Scientist: The target is rubredoxin from Pseudomonadota: MFEGSYLGNDARLDPAARLECGICWWVYDPAEGDALAQVPAGTPFAALPAHWCCPNCEAPRHKFMVIADD

The starting antibody Fv is: VH: QVQLVQSGAEVKKPGASVKVSCKASGYTFTGGLMHWVRQAPGQGLEWVGWINTNTGETFYAQKFRGRVTMTRDTSISTAYMELSRLRSDDTAVYYCARDYTDHDTGVAYLDPWGRGTLVTVSS VL: QAVLTQPPSVSGAPGQRVTISCTGSSSKVVNIDWVHWYQQLPGTAPKLLIYEATNRHSGVPDRFSGSKSGTSASLAITGLQAEDEADYYCQSYGNPDIGVVFGGGTQLTVL

Co-folded model of the target and the binder:
């Protein structure tokens, strides 16, 4: 299991946390949102729709990894 | 029938560049990623990078950054990989491979692969 | 210092069972749960056999199977046949510094 794996635990995520896709490394940044999926800027990862997937490779939410802040 | 048809073999001198093409058919070309993987004679598989065929965004393996450029032409469903400043150890078969993802299950893998393009770099 | 380690070669007689291991260097570097297995016959492109450690791709005979435990995945081939003589690669996903990673490959010889 990758360090920082999301594993669907929304309650433990920092609302400003960035996450990266574990398949293609596309980064979800809450500051930017995902306009094509109608996810406005400011949306925390935990607030993404259940069926949201990586806009780059379509990987599901549970395959995302929390990016360490250092 | 999903197919990836690659350009023919190339012979290059050190210091030159090569551009390999990969034409897709049988699926929506702009629906995901195209990977490039190479294999030197008698050696294993080595990932070069991917391109998002819709947006043109790329992600390269660290070893190739600064020497590889991936592009695509959506009007002819074709992806390209160009490698510059060629060295003899760039001699390899270069494969394109589709990143297939099942949106409903989240399963992702490389299928299909092109037949490969042999690039020979010799003086 | 390979990220995914495979034995360089394995062999077996027709009808026998062989296994090929694929071991990740650490759970911080590579995700073994997402391992895929490819078969490469001489002179051909790789062909997907097993995806996400345990699932057979369409058209792959059931004598091919995959498993995982800890940081290791395994490909098993039962009822070994002459046409199984090929190179076998595992592949997974690392962190952004590593990217897509392949094992070094295993040459299967059918004796």
């Amino acid at each position: 299991m990758f360090e920082g794996s999301y594993l669907g635990n929304d309650a433990r995520l920092d609302p400003a946390a960035r996450l990266e896709c574990g398949i293609c490394w596309w980064v979800y940044d809450p500051a930017e949102g995902d306009a094509l999926a109608q996810v406005p800027a400011g949306t925390p990862f935990a607030a993404l729709p259940a069926h949201w997937c990586c806009p780059n490779c379509e990987a599901p939410r549970h395959k995302f990894m929390v990016i360490a802040d250092d | 029938q999903v197919q990836l048809v690659q350009s023919g073999a190339e012979v290059k001198k050190p210091g030159a560049s090569v551009k390999v093409s990969c034409k897709a058919s049988g699926y929506t070309f702009t629906g995901g990623l195209m990977h490039w993987v190479r294999q030197a004679p008698g050696q294993g598989l080595e990932w070069v990078g991917w391109i998002n065929t819709n947006t043109g965004e790329t992600f390269y393996a660290q070893k190739f950054r600064g020497r590889v450029t991936m592009t695509r032409d959506t009007s002819i469903s074709t992806a390209y990989m160009e490698l510059s400043r060629l060295r003899s150890d760039d001699t390899a078969v270069y494969y394109c491979a589709r990143d297939y993802t099942d949106h409903d299950t989240g399963v992702a893998y490389l299928d299909p692969w092109g037949r490969g393009t042999l690039v020979t770099v010799s003086s | 210092q390979a990220v995914l380690t495979q034995p360089p070669s394995v062999s077996g007689a027709p009808g026998q069972r062989v296994t090929i291991s694929c071991t990740g260097s650490s759970s911080k570097v590579v995700n073994i749960d997402w391992v895929h297995w490819y078969q490469q016959l001489p002179g051909t492109a790789p062909k997907l056999l097993i995806y996400e450690a345990t699932n057979r791709h369409s058209g792959v005979p059931d004598r091919f199977s995959g498993s995982k435990s800890g940081t290791s995945a395994s490909l098993a081939i039962t009822g070994l046949q002459a046409e199984d003589e090929a190179d076998y690669y595992c592949q997974s996903y690392g962190n952004p510094d590593i990217g897509v990673v392949f094992g070094g490959g295993t040459q299967l010889t059918v004796l």

Colleague: Every structure and binding outcome here is a computed prediction, not a measurement.

Scientist: Numbering each chain sequentially, what does light p.Asp33Glu in CDR-L1 do?

Colleague: Predicted affinity stays about the same. The aspartate only grazes target Met1, and glutamate, despite its longer reach, finds no lasting contact. The starting design remains the current lead.

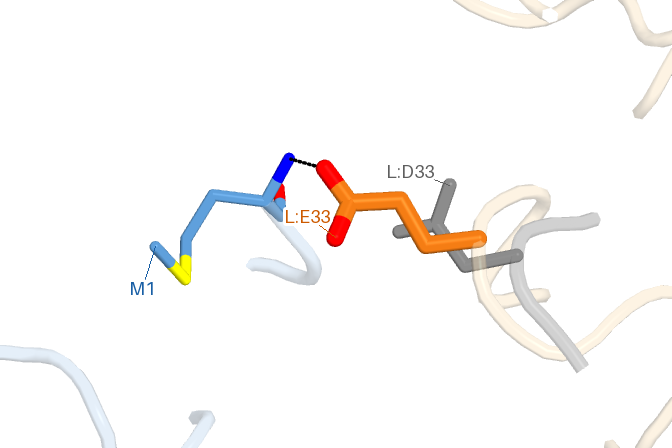
Light p.Asp33Glu is shown with the old side chain in gray, the new one in orange and target Met1 in blue. These views use one predicted model apiece and draw its polar contacts as dashes; a bond that most other predictions lack is treated as absent in the text.

Scientist: And an aromatic ring there, light p.Asp33Tyr?

Colleague: Again the modelled interaction hardly moves. Tyrosine has no steady partner either, which suggests this position contributes little. Aspartate stays.

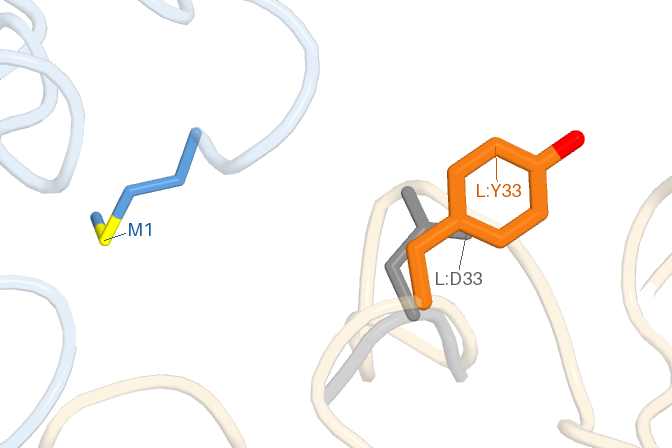
Light p.Asp33Tyr is shown with target Met1.

Scientist: What about light p.Gly94Tyr, in CDR-L3?

Colleague: Predicted affinity falls, so glycine stays. Either residue hydrogen-bonds through its backbone to target Trp25, but the ring adds no contact, and light Trp34 loses its packing against target Met65. The added bulk may disturb neighbouring residues.

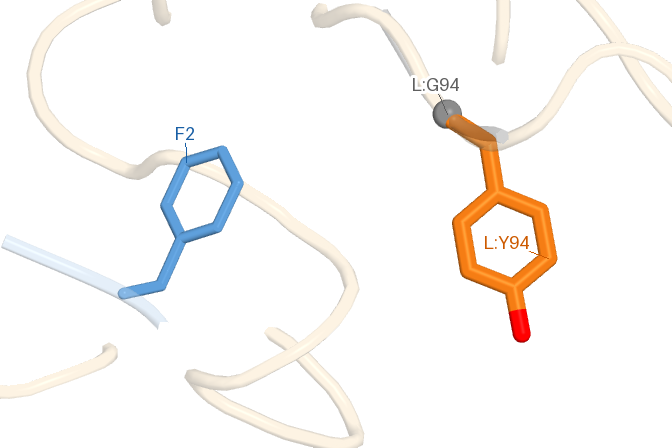
Light p.Gly94Tyr appears with target Phe2.

Scientist: How does light p.Asn31Trp fare in CDR-L1?

Colleague: It leaves predicted affinity about level. Asparagine rests against target Phe2, whereas tryptophan lies against target Leu7 and Met65. One hydrophobic contact seems to substitute for another, and the change is not kept.

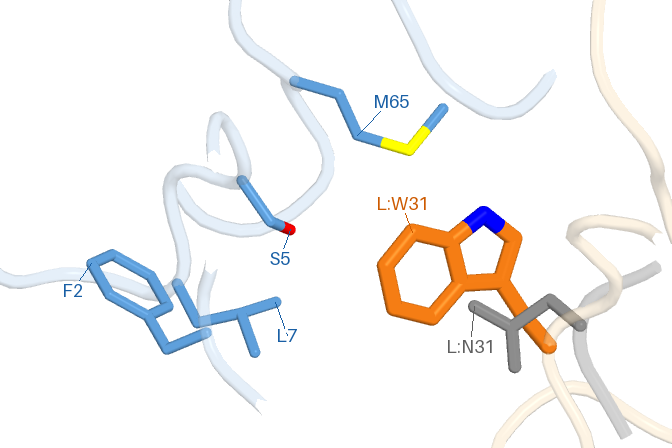
Light p.Asn31Trp is drawn with target Phe2, Ser5, Leu7 and Met65.

Scientist: Back in CDR-L3, what happens with light p.Tyr93Leu?

Colleague: The modelled interaction gets weaker. Leucine meets target Ile23 and Trp25, just as tyrosine does. Elsewhere, heavy Ala108 gains contact with target Ile23, while heavy Thr101 loses target Glu58. A broad, flat ring may fit this patch better, though the contacts alone don't settle it.

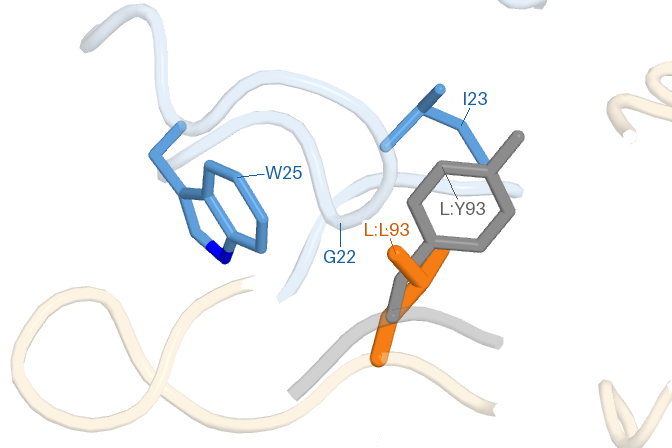
Light p.Tyr93Leu is shown with target Gly22, Ile23 and Trp25.

Scientist: And light p.Tyr93Thr?

Colleague: Predicted affinity falls here too. This candidate has no reliable modelled placement, so its contacts are unknown. Short, polar threonine plausibly cannot replace the ring against target Ile23 and Trp25. The current lead keeps tyrosine.

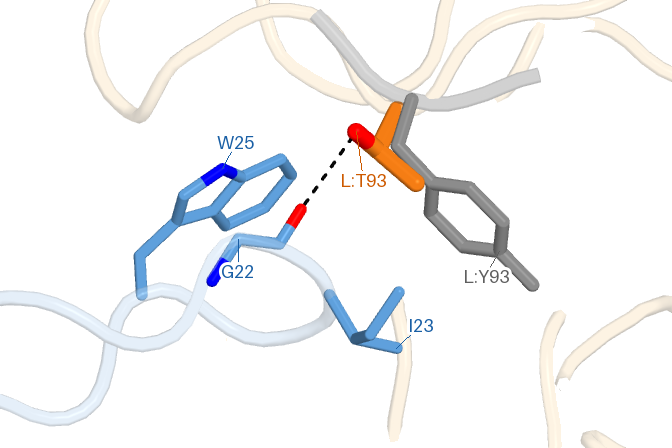
Light p.Tyr93Thr is shown with target Gly22, Ile23 and Trp25.

Scientist: What does heavy p.Thr101Ile do in CDR-H3?

Colleague: The modelled interaction is essentially unchanged. Threonine hydrogen-bonds to the backbone of target Cys57 and leans on target Glu58. Isoleucine has no hydroxyl and gives up that bond, but touches target Ala59 as well as Glu58, perhaps an even trade. Threonine stays.

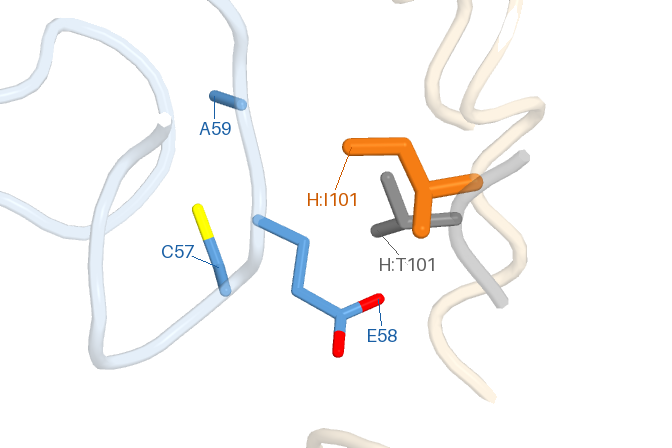
Heavy p.Thr101Ile appears with target Cys57, Glu58 and Ala59.

Scientist: How about light p.Gly99Leu, in CDR-L3?

Colleague: Predicted affinity falls sharply. Glycine only brushes target Trp25, and the leucine candidate cannot be placed with confidence, so contacts don't explain the drop. Glycine fits tight spaces and allows unusual backbone angles, and this loop may need either property. It is retained.

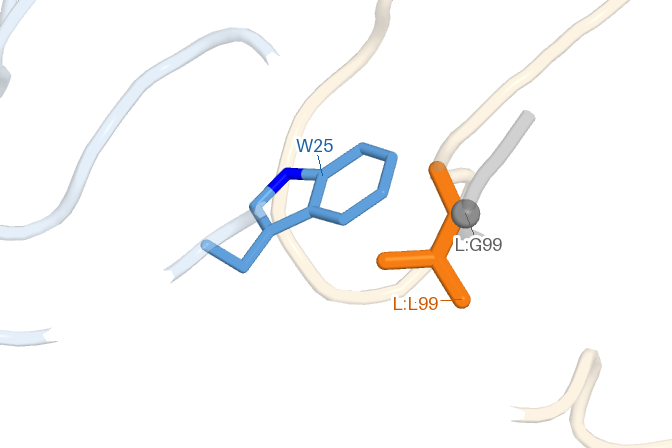
Light p.Gly99Leu is drawn with target Trp25.

Scientist: In CDR-H2, what comes of heavy p.Phe59Leu?

Colleague: There is little difference in predicted affinity. Both side chains sit against target Trp25, so a hydrophobic group seems sufficient here, aromatic or not. The current lead stands.

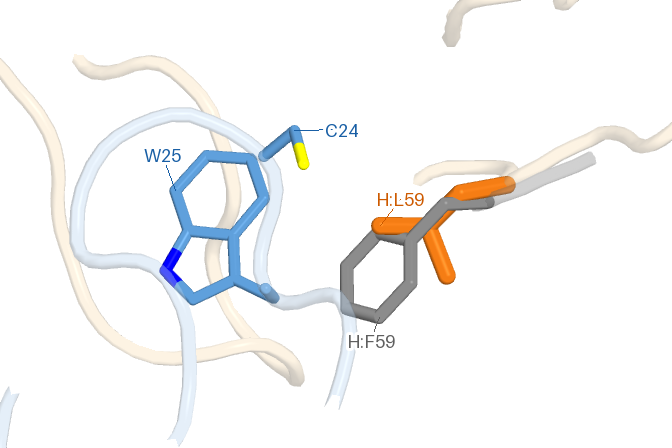
Heavy p.Phe59Leu is shown with target Cys24 and Trp25.

Scientist: And light p.Glu52Asp, in CDR-L2?

Colleague: Predicted affinity holds steady. The shorter acid preserves the salt bridge to target Lys63, and heavy Ala108 picks up contact with target Ile23. The flexible lysine can probably accommodate either length. Glutamate stays.

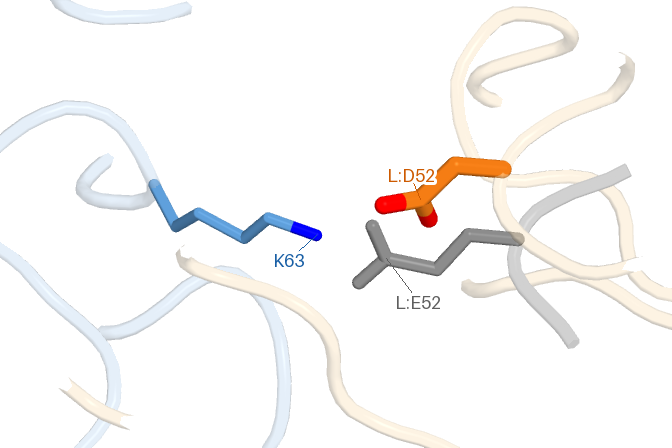
Light p.Glu52Asp appears with target Lys63.

Scientist: What does heavy p.Trp50Gln do in CDR-H2?

Colleague: It makes the modelled interaction weaker. Tryptophan covers target Cys24 and Asn56, while glutamine offers a hydrogen bond to the Cys24 backbone instead. That bond apparently cannot make up for the large ring's packing, so tryptophan remains.

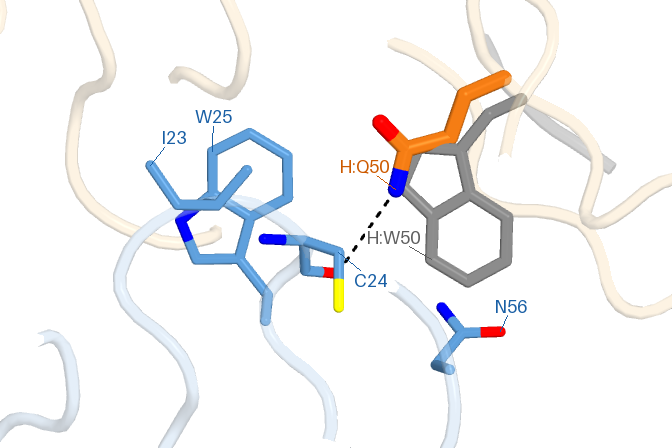
Heavy p.Trp50Gln is drawn with target Ile23, Cys24, Trp25 and Asn56.

Scientist: In the same loop, what about heavy p.Asn52Ser?

Colleague: Predicted affinity rises, and this candidate becomes the current lead. Asparagine hydrogen-bonds to target Asn56. Serine does too, but also bonds to that residue's backbone and nestles against it. Nearby, heavy Asn54 gains a hydrogen bond to the backbone of target Pro55, heavy Leu33 reaches target Cys24, and heavy Trp50 exchanges target Asn56 for Trp25. Heavy Thr101 loses its contacts with target Cys57 and Glu58. The smaller side chain may let CDR-H2 settle closer, outweighing those losses.

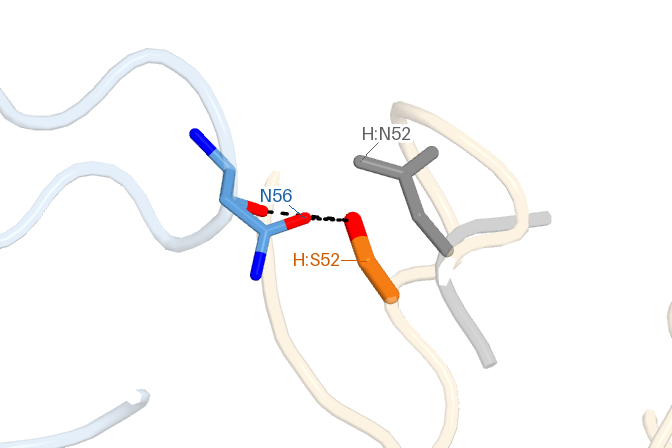
Heavy p.Asn52Ser is shown with target Asn56.

Scientist: With that serine in place, how does the framework change light p.Trp34Tyr compare?

Colleague: The modelled interaction gets weaker. Tryptophan spans target Gly22, Ile23, Lys63 and Met65, but tyrosine reaches only Lys63. Heavy Asn54 gains a hydrogen bond to target Glu58, seemingly too little compensation for the lost coverage. The change is dropped.

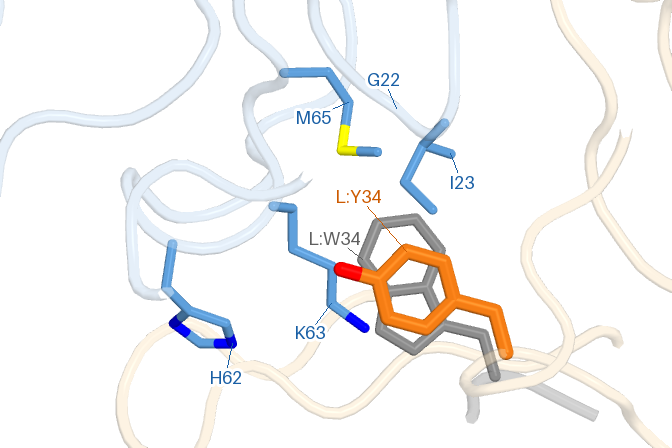
Light p.Trp34Tyr appears with target Gly22, Ile23, His62, Lys63 and Met65.

Scientist: And an acid there, light p.Trp34Asp?

Colleague: Predicted affinity roughly matches the current lead's. The ring's packing disappears, but aspartate forms a salt bridge with target Lys63. Light Asn95 takes over from light Asn31 against target Phe2, and at target Trp25, light Val100 gains contact while light Gly94 loses its hydrogen bond. Charge pairing may supply compensation that tyrosine cannot. With no net gain, tryptophan stays.

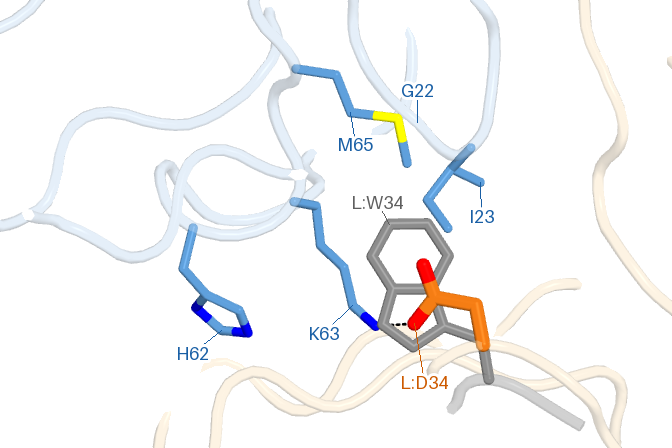
Light p.Trp34Asp appears with target Gly22, Ile23, His62, Lys63 and Met65.

Scientist: What happens with heavy p.Thr55Leu, in CDR-H2?

Colleague: The modelled interaction is about as strong as before. Threonine's hydrogen bond to target Asn56 gives way to leucine packing against target Pro55 and Asn56, and heavy Trp50 regains contact with that asparagine. The effects appear to cancel, and threonine is kept.

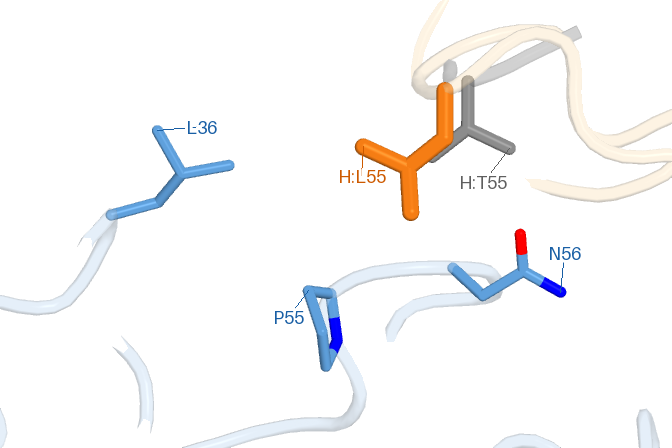
Heavy p.Thr55Leu is drawn with target Leu36, Pro55 and Asn56.

Scientist: How does heavy p.Ala108Met fare in CDR-H3?

Colleague: The modelled interaction gets stronger. Alanine scarcely reaches target Ile23 and Lys63, whereas methionine presses against both and against target Ala59. Heavy Trp50 and Glu57 also gain contact with target Asn56, and heavy Thr101 with target Glu58. A long, flexible, nonpolar side chain probably fills space that alanine leaves open. The methionine joins heavy Ser52 in the current lead.

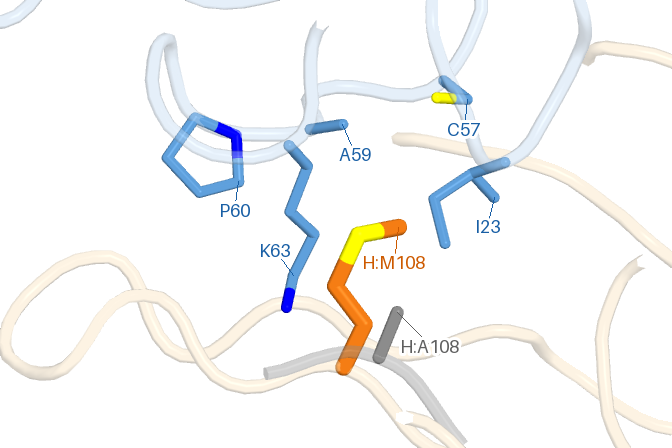
Heavy p.Ala108Met is shown with target Ile23, Cys57, Ala59, Pro60 and Lys63.

Scientist: And light p.Ser27Asp, in CDR-L1?

Colleague: Predicted affinity barely shifts. Serine skims target Phe2 and Glu3, aspartate makes no stable contact, and light Lys28 loses touch with target Glu3. This edge of the interface seems to matter little, and serine stays.

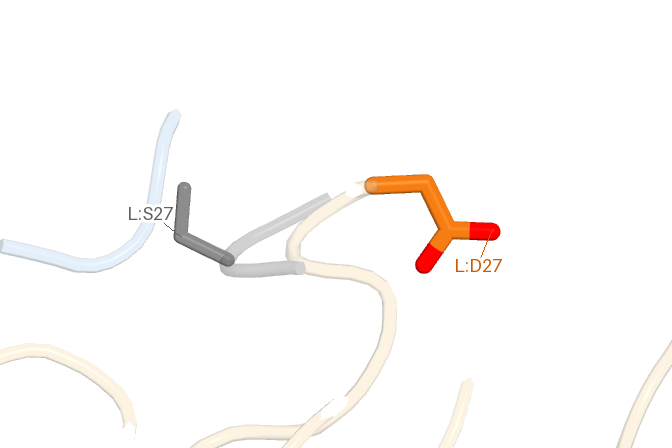
Light p.Ser27Asp is shown with the old binder laid onto the new pose and no target residue near enough to draw.

Scientist: Which candidate is best overall?

Colleague: The one carrying heavy p.Asn52Ser and heavy p.Ala108Met. Its predicted affinity is far above the start's, and its interface is modelled with confidence. Its sequence is: VH: QVQLVQSGAEVKKPGASVKVSCKASGYTFTGGLMHWVRQAPGQGLEWVGWISTNTGETFYAQKFRGRVTMTRDTSISTAYMELSRLRSDDTAVYYCARDYTDHDTGVMYLDPWGRGTLVTVSS VL: QAVLTQPPSVSGAPGQRVTISCTGSSSKVVNIDWVHWYQQLPGTAPKLLIYEATNRHSGVPDRFSGSKSGTSASLAITGLQAEDEADYYCQSYGNPDIGVVFGGGTQLTVL

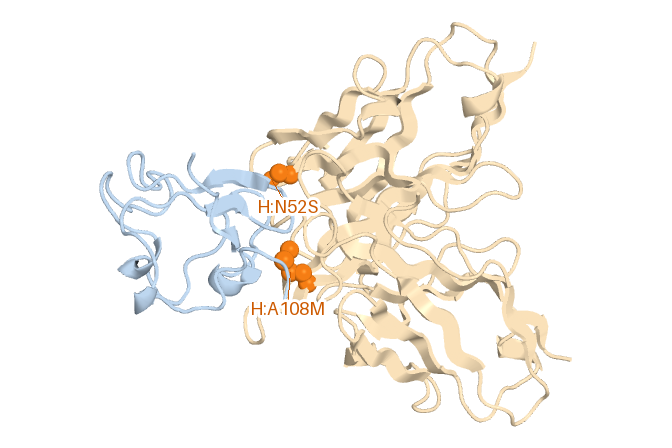
The final complex shows the target in pale blue, the binder in pale orange and the side chains of heavy Ser52 and Met108 as orange spheres.

Scientist: So what does this target want from a binder?

Colleague: The predictions favor a small hydrogen-bonding residue at heavy 52 against target Asn56, and a long hydrophobic one at heavy 108 against target Ile23, Ala59 and Lys63. They favor aromatic rings at heavy 50, over target Cys24, Trp25 and Asn56, and at light 93, beside target Ile23. Light 34 does well with tryptophan's broad coverage, or comparably with an aspartate paired to target Lys63. Either acid serves that lysine from light 52, and either phenylalanine or leucine at heavy 59 suits target Trp25.

They disfavor bulky replacements for light Gly94 and especially light Gly99, tyrosine at light 34, and removing the rings at heavy 50 or light 93. The changes at light 27, 31 and 33, near the target's N-terminus, make little predicted difference.